# Nanobody swaps against a bacterial glycosyl hydrolase family 32 protein

The starting design was a nanobody modelled with all three CDRs and part of its framework against a bacterial glycosyl hydrolase family 32 N-terminal domain-containing protein. All structures and outcomes here came from computation, not from an assay.

Target sequence: MISWARYEGNPVVKVRPGGYDAEFCSDGKVFRDGDHWVMIYFGVGQGGAHIMAAFSRDLLHWTSHPEPLYKAGGHPRGLDKTYAHKVSLVYDPARDTLFMYYCAVGDQGRGICLLTDKPVPALHGGP

Starting nanobody: QVQLQESGGGSVQAGGSLRLSCVASGSTSGILSLDWYRQAPGKQRELVAGILSNGLSLYGDFVKGRFTISRDNAKNTVYLQMDSLKPEDTAVYYCAAFVEISPSRGEMYWGHGTQVTVSS

Backbone model:
């Protein structure tokens, strides 16, 4: 059985008026990056739901980057016109490439899209 | 405090390429990201690209696919490779560092900028 203690400094990532996470911040996923941690989360604000990043050295105090890691509406076919959120990251050491899967929401519904930090050849055609 | 020095700007014909460099010096241990912004006359400063401390890159809407950001950790240097340049890319390009100055607080520090001019 796990007994939980509530952290008194909640919420650890707060909305920022006028920005890309002005309405709410959600779905944080944390991983270590050298001497600090990175949280990937989504924010809702200016222009929809966007993939955001925040940093911490102690897992308690977080500093959010002012710009989105990826804005909704970036897909050329409109697949993420409304939302780009719910990220899953994996590093492929064979390609030395980060794969960022995300839930994309657009006019025709929702699906799972992929972004990578280096180009990966398509097997069945272009974008 | 961190200091940023840009180089590599200049004039080029449409369709050409330029490579901008930014060297970070001084107090660099708190840098969370190194970014490029640009400002054209009469417009607001806008994000071009950034590279986070974990190596992830971010790009502005208009430059995806044509520009690539990269870093050389040994030289504390970030690069912006700019290909297929268009006249609308004409602007002053600024290097920026997003630096953790205290827990939960970050600040942007700016270089002097370097002019990029693209002729049609």
């Amino acid at each position: 059985m796990i007994s939980w203690a509530r952290y008194e400094g909640n919420p650890v990532v707060k909305v920022r008026p006028g920005g890309y996470d002005a309405e709410f911040c959600s779905d944080g996923k944390v991983f270590r990056d050298g001497d600090h941690w990175v949280m990937i989360y989504f924010g809702v604000g200016q222009g929809g739901a966007h993939i955001m990043a925040a940093f911490s050295r102690d897992l308690l105090h977080w500093t959010s980057h002012p710009e989105p890691l990826y804005k909704a509406g970036g897909h050329p076919r409109g697949l993420d016109k409304t939302y780009a959120h719910k990220v899953s990251l994996v590093y492929d050491p064979a390609r030395d490439t980060l794969f960022m899967y995300y839930c994309a929401v657009g006019d025709q519904g929702r699906g799972i899209c992929l972004l990578t930090d280096k180009p990966v050849p398509a097997l069945h055609g272009g974008p | 405090q961190v200091q940023l020095q840009e180089s590599g700007g200049g004039s080029v014909q449409a369709g050409g390429s330029l490579r901008l460099s930014c060297v970070a010096s001084g107090s660099t241990s708190g840098i969370l990201s190194l970014d490029w912004y640009r400002q054209a006359p009469g417009k607001q400063r806008e994000l071009v690209a950034g590279i986070l401390s974990n190596g992830l890159s971010l790009y502005g809407d208009f430059v995806k696919g044509r520009f690539t950001i990269s870093r050389d950790n040994a030289k504390n240097t970030v690069y912006l490779q700019m290909d297929s340049l268009k006249p609308e890319d004409t602007a002053v390009y600024y290097c920026a560092a997003f630096v953790e100055i205290s827990p939960s607080r970050g600040e942007m520090y700016w270089g002097h900028g370097t002019q990029v001019t693209v002729s049609s």

Numbering runs sequentially along each chain, with no antibody scheme. CDR3 followed the target's H61–P66 loop, with binder F98 lying across target F55 and T63–P66. In CDR1, S33 and D35 hydrogen-bonded to target H65, while CDR2 met target D33, F55, L69 and L98. Framework Y37 and L47 touched target E67, and salt bridges joined binder E100 to target R57 and binder D61 to target K71.

## Trial 1: S33D

Against the starting design, S33D was computed to be negative for binding. The new CDR1 aspartate kept the hydrogen bond to target H65 and added contact with target F55. Although CDR2 gained a little, binder Y37 lost its hydrogen bond to target E67, and binder L47 and L56 each lost a contact. A charge beside an aromatic ring may have been costly to bury. The swap was dropped.

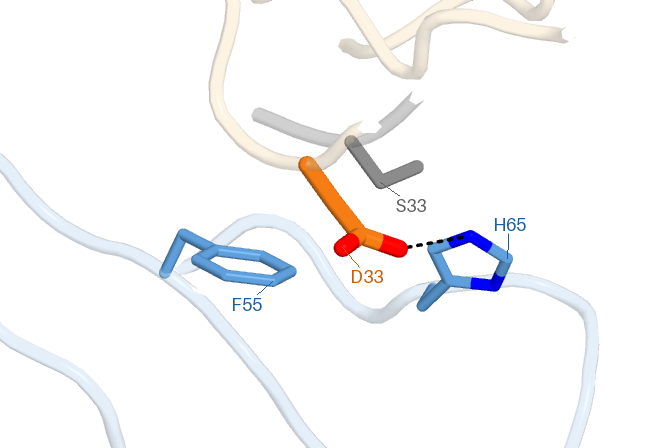
S33D near target F55 and H65, with the old side chain gray, the new one orange and target residues blue. Throughout, dashed lines are the polar contacts of just the one model drawn; the text goes by what most predictions agree on, which may be fewer bonds.

## Trial 2: L58R+S102P

The predicted affinity with L58R+S102P trailed that of the running best. In CDR2, R58 kept leucine's contact with target L69 and added a hydrogen bond to target H65. In CDR3, proline gave up serine's faint contact with target T63. The framework lost its hydrogen bond to target E67 and its salt bridge to target K71, which may have outweighed the new bond. Neither swap was kept.

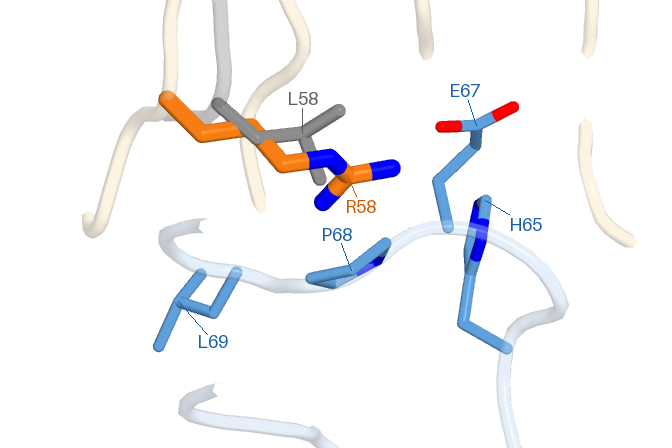
L58R beside target H65, E67, P68 and L69.

## Trial 3: L56I+S57T

The sequence containing L56I+S57T was predicted to bind about as tightly as the running best. Both CDR2 swaps were conservative: isoleucine met target L69 and L98 as leucine had, and threonine, like serine, only grazed target L69. Binder S53 and N54 lost their hydrogen bonds to target D33, hinting that these contributed little. The starting design remained the running best.

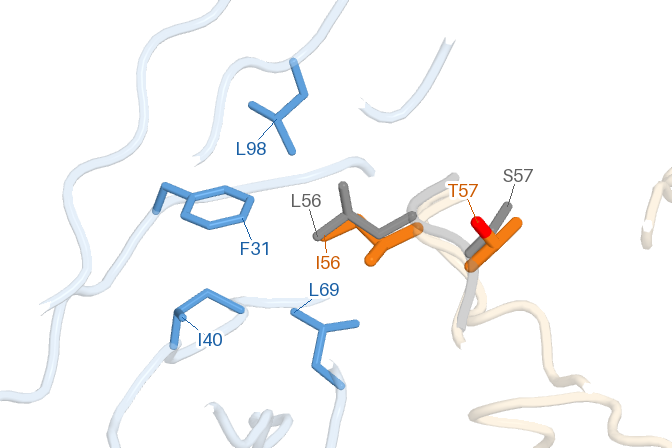
L56I+S57T with target F31, I40, L69 and L98.

## Trial 4: D35W+F98S

With D35W+F98S, predicted affinity worsened sharply. Binder D35 had hydrogen-bonded to target H65, and binder F98 had covered the same loop. The variant could not be placed reliably on the target, so its contacts were unknown. Crowding by tryptophan or a cavity left by serine could each have been responsible. Both were discarded.

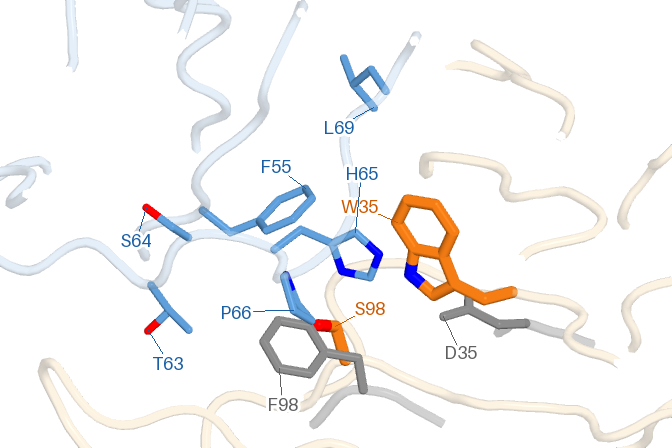
D35W+F98S with target F55, T63, S64, H65, P66 and L69.

## Trial 5: S102Y+R105D

Compared with the running best, S102Y+R105D was computed to be negative for binding. Binder S102 had brushed target T63, but the larger tyrosine found no lasting partner. D105 lost the backbone hydrogen bond that R105 had made to target T63, perhaps because CDR3 shifted. The pair was dropped.

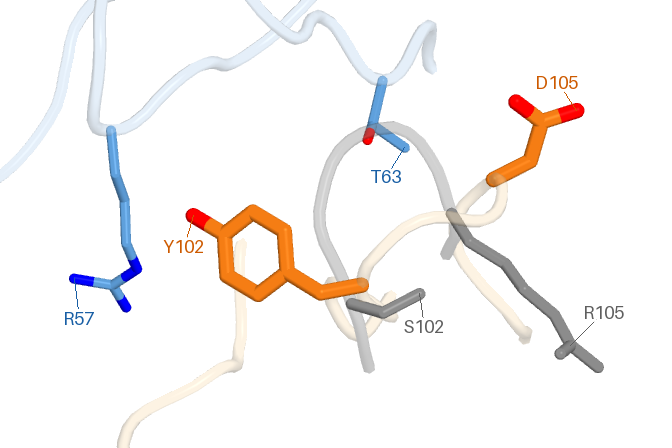
S102Y+R105D with target R57 and T63.

## Trial 6: L58E

The affinity expected from L58E fell far below that of the running best. Leucine had rested against target L69, whereas the glutamate variant had no dependable modelled position on the target. A carboxylate would plausibly be unwelcome beside that hydrophobic side chain and near target E67. Leucine stayed.

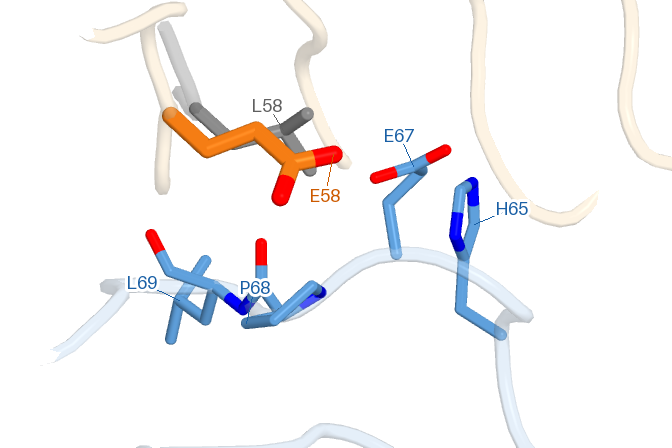
L58E beside target H65, E67, P68 and L69.

## Trial 7: N54T

The sequence containing N54T was predicted to bind more tightly than the running best. In CDR2, threonine kept contact with target D33 and reached target V38, while binder L52 gained contact with target H65. Binder positions 53 and 54 both lost their hydrogen bonds to target D33. Threonine's compact, partly nonpolar side chain may have fitted well enough to outweigh those bonds. N54T was carried forward.

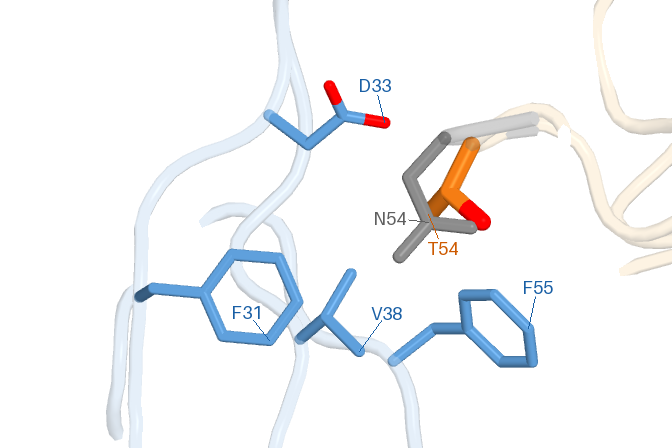
N54T with target F31, D33, V38 and F55.

## Trial 8: L56W+M108Y

Predicted affinity improved with L56W+M108Y. Binder L56 had touched only target L69 and L98, but tryptophan also reached target F31, V38 and I40, its broad ring covering more of this hydrophobic patch. In CDR3, tyrosine settled against target P66, which methionine had only skimmed. Either swap could have contributed, and both joined the running best.

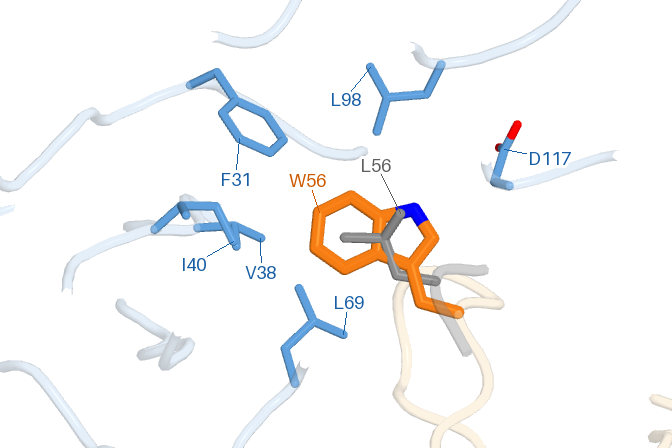
L56W with target F31, V38, I40, L69, L98 and D117.

## Trial 9: F98W+S104G

Against the running best, F98W+S104G was computed to be positive for binding. Binder W98 retained contact with target T63, H65 and P66 and hydrogen-bonded to the backbone of target S64, something phenylalanine's ring cannot do. G104 lost serine's bond to the backbone of target W62 but kept its own backbone bond to target T63. Binder E100 also gained a hydrogen bond to target T63, and binder D61 sat more closely against target K71. Both swaps were kept, their separate contributions unresolved.

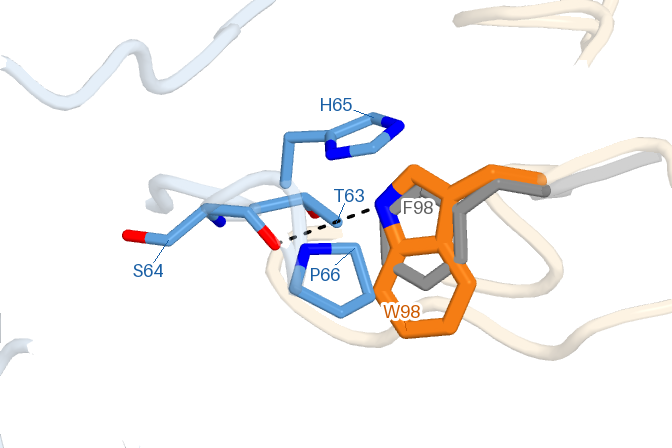
F98W with target T63, S64, H65 and P66.

## Trial 10: P103G+G104P

The modelled affinity with P103G+G104P trailed that of the running best. Contact with target H61 passed with the proline from binder position 103 to 104. However, binder residues 100, 104 and 105 all lost hydrogen bonds to target T63, and binder W98 lost its bond to target S64. Proline has no backbone NH and restricts loop shape, which probably disturbed this network despite a new bond from binder E100 to target H36. The pair was dropped.

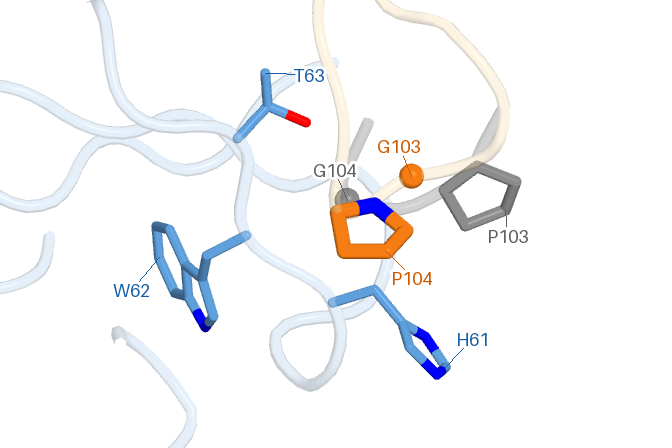
P103G+G104P with target H61, W62 and T63.

## Trial 11: L52G+G104A

The sequence containing L52G+G104A was predicted to bind far more loosely than the running best. Binder L52 had lain against target F55 and H65, and binder G104 had bonded to target T63. No trustworthy complex emerged for the variant. Since position 104 had accommodated serine earlier, removing the CDR2 leucine seemed the likelier cause, though this was not isolated. Neither swap was retained.

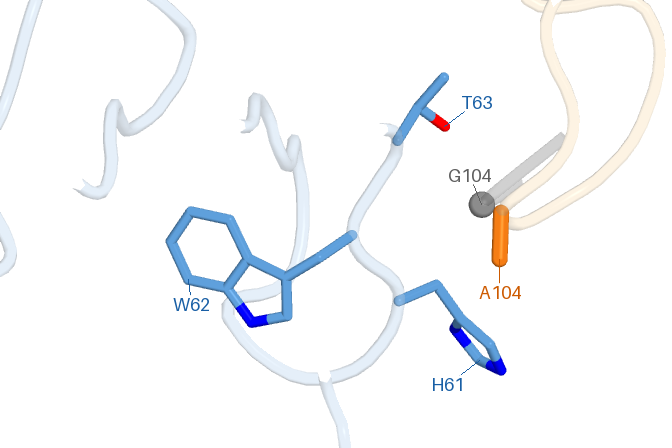
G104A with target H61, W62 and T63.

## Trial 12: Y108F

Predicted affinity worsened greatly with Y108F. Phenylalanine still lay against target P66, and the only loss was some packing between binder D61 and target K71. The missing hydroxyl had made no hydrogen bond to the target, so the contacts did not explain the size of the drop. Tyrosine stayed.

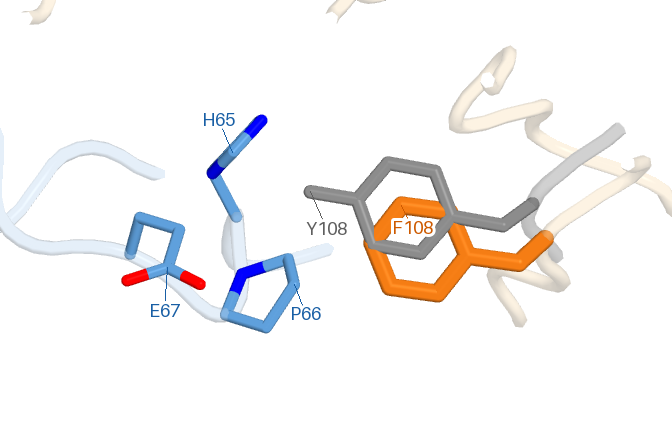
Y108F with target H65, P66 and E67.

## Trial 13: S53A+L58V

Relative to the running best, S53A+L58V was computed to be strongly negative for binding. Binder A53, like serine, only grazed target D33 and F55, and binder V58 still met target L69. These unchanged contacts left the result unexplained, although hydrophobicity at position 58 was evidently no guarantee. Both swaps were dropped.

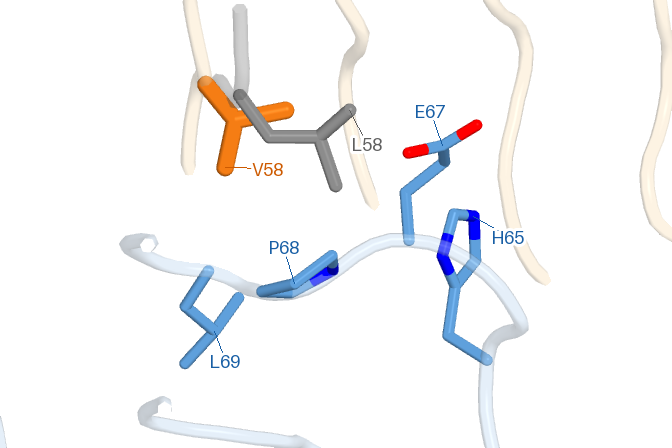
L58V beside target H65, E67, P68 and L69.

## Trial 14: W56I+G104S

The predicted affinity with W56I+G104S fell short of the running best. Binder I56 held target L69 and L98 but lost tryptophan's reach to target F31, V38, I40 and D117. Binder S104 restored the bond to target W62 and binder L52 gained target L69, while binder E100 lost its bond to target T63. The smaller hydrophobic footprint was a plausible cause, but serine may have shared in it. Neither was kept.

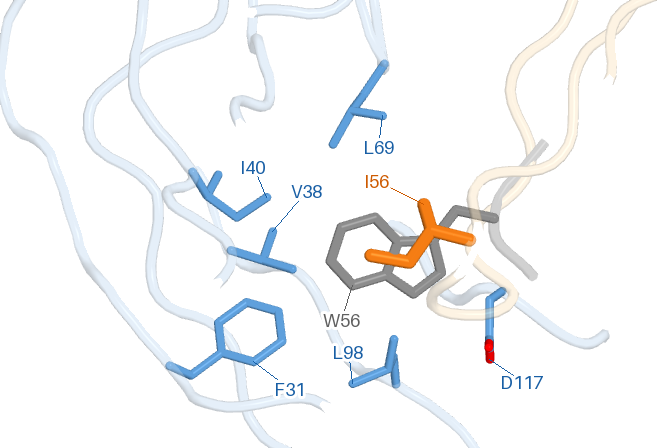
W56I with target F31, V38, I40, L69, L98 and D117.

## Trial 15: T54N+G106D

The sequence containing T54N+G106D was expected to bind much more loosely than the running best. Binder N54 added a hydrogen bond to target D33, and D106 pressed against target T63, which glycine had scarcely touched. Meanwhile, binder W98 lost its bond to target S64, and binder E100 and G104 lost theirs to target T63. Aspartate may have displaced CDR3, but the pair also undid the favorable swap of trial 7. Both were discarded.

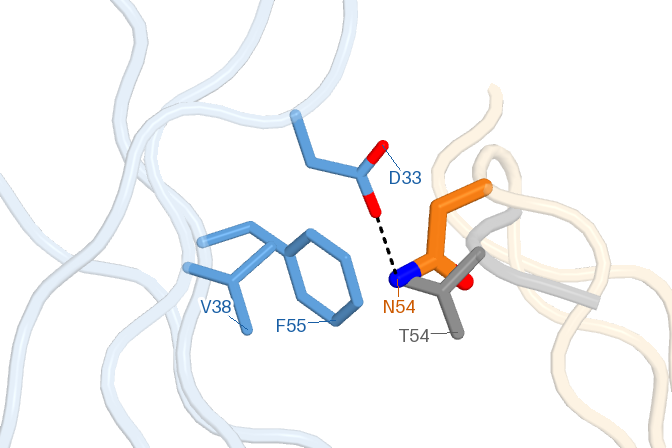
T54N with target D33, V38 and F55.

## The final design

The best design overall came from trial 9 and carried N54T+L56W+F98W+S104G+M108Y. Its interface was modelled with confidence, and its predicted binding was far better than the starting design's.

Final nanobody: QVQLQESGGGSVQAGGSLRLSCVASGSTSGILSLDWYRQAPGKQRELVAGILSTGWSLYGDFVKGRFTISRDNAKNTVYLQMDSLKPEDTAVYYCAAWVEISPGRGEYYWGHGTQVTVSS

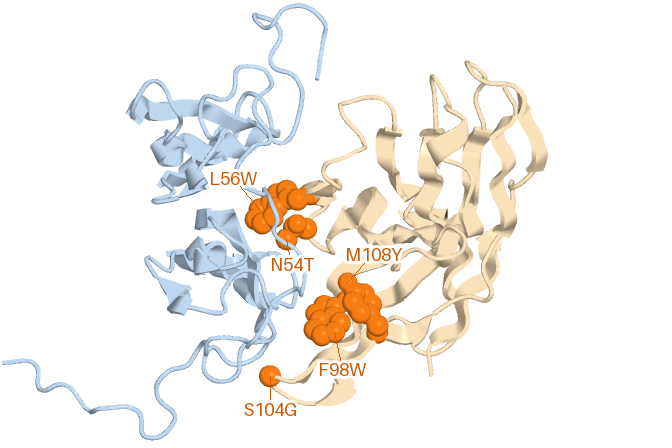
The final complex, with the target pale blue, the binder pale orange and the side chains that differ from the start as orange spheres.

## What this target wants

The predictions favored broad coverage of two surfaces. On the target's F31, V38, I40, L69 and L98 patch, they favored a large aromatic at binder position 56, flanked by threonine at 54 and leucines at 52 and 58. Along the target's H61–P66 loop, they favored a CDR3 with W98, P103, G104 and Y108, hydrogen-bonded to target T63 and S64. Several of these preferences rested on paired swaps. Binder S33 and D35 held target H65 in the final model, and the salt bridges to target R57 and K71 persisted.

The predictions argued against aspartate at binder position 33, glutamate at 58 and phenylalanine at 108. They also disfavored pairs that removed the large side chain at binder 52 or 98, or broke CDR3's bonds to target T63. An added hydrogen bond often accompanied weaker predicted binding when established contacts were lost elsewhere.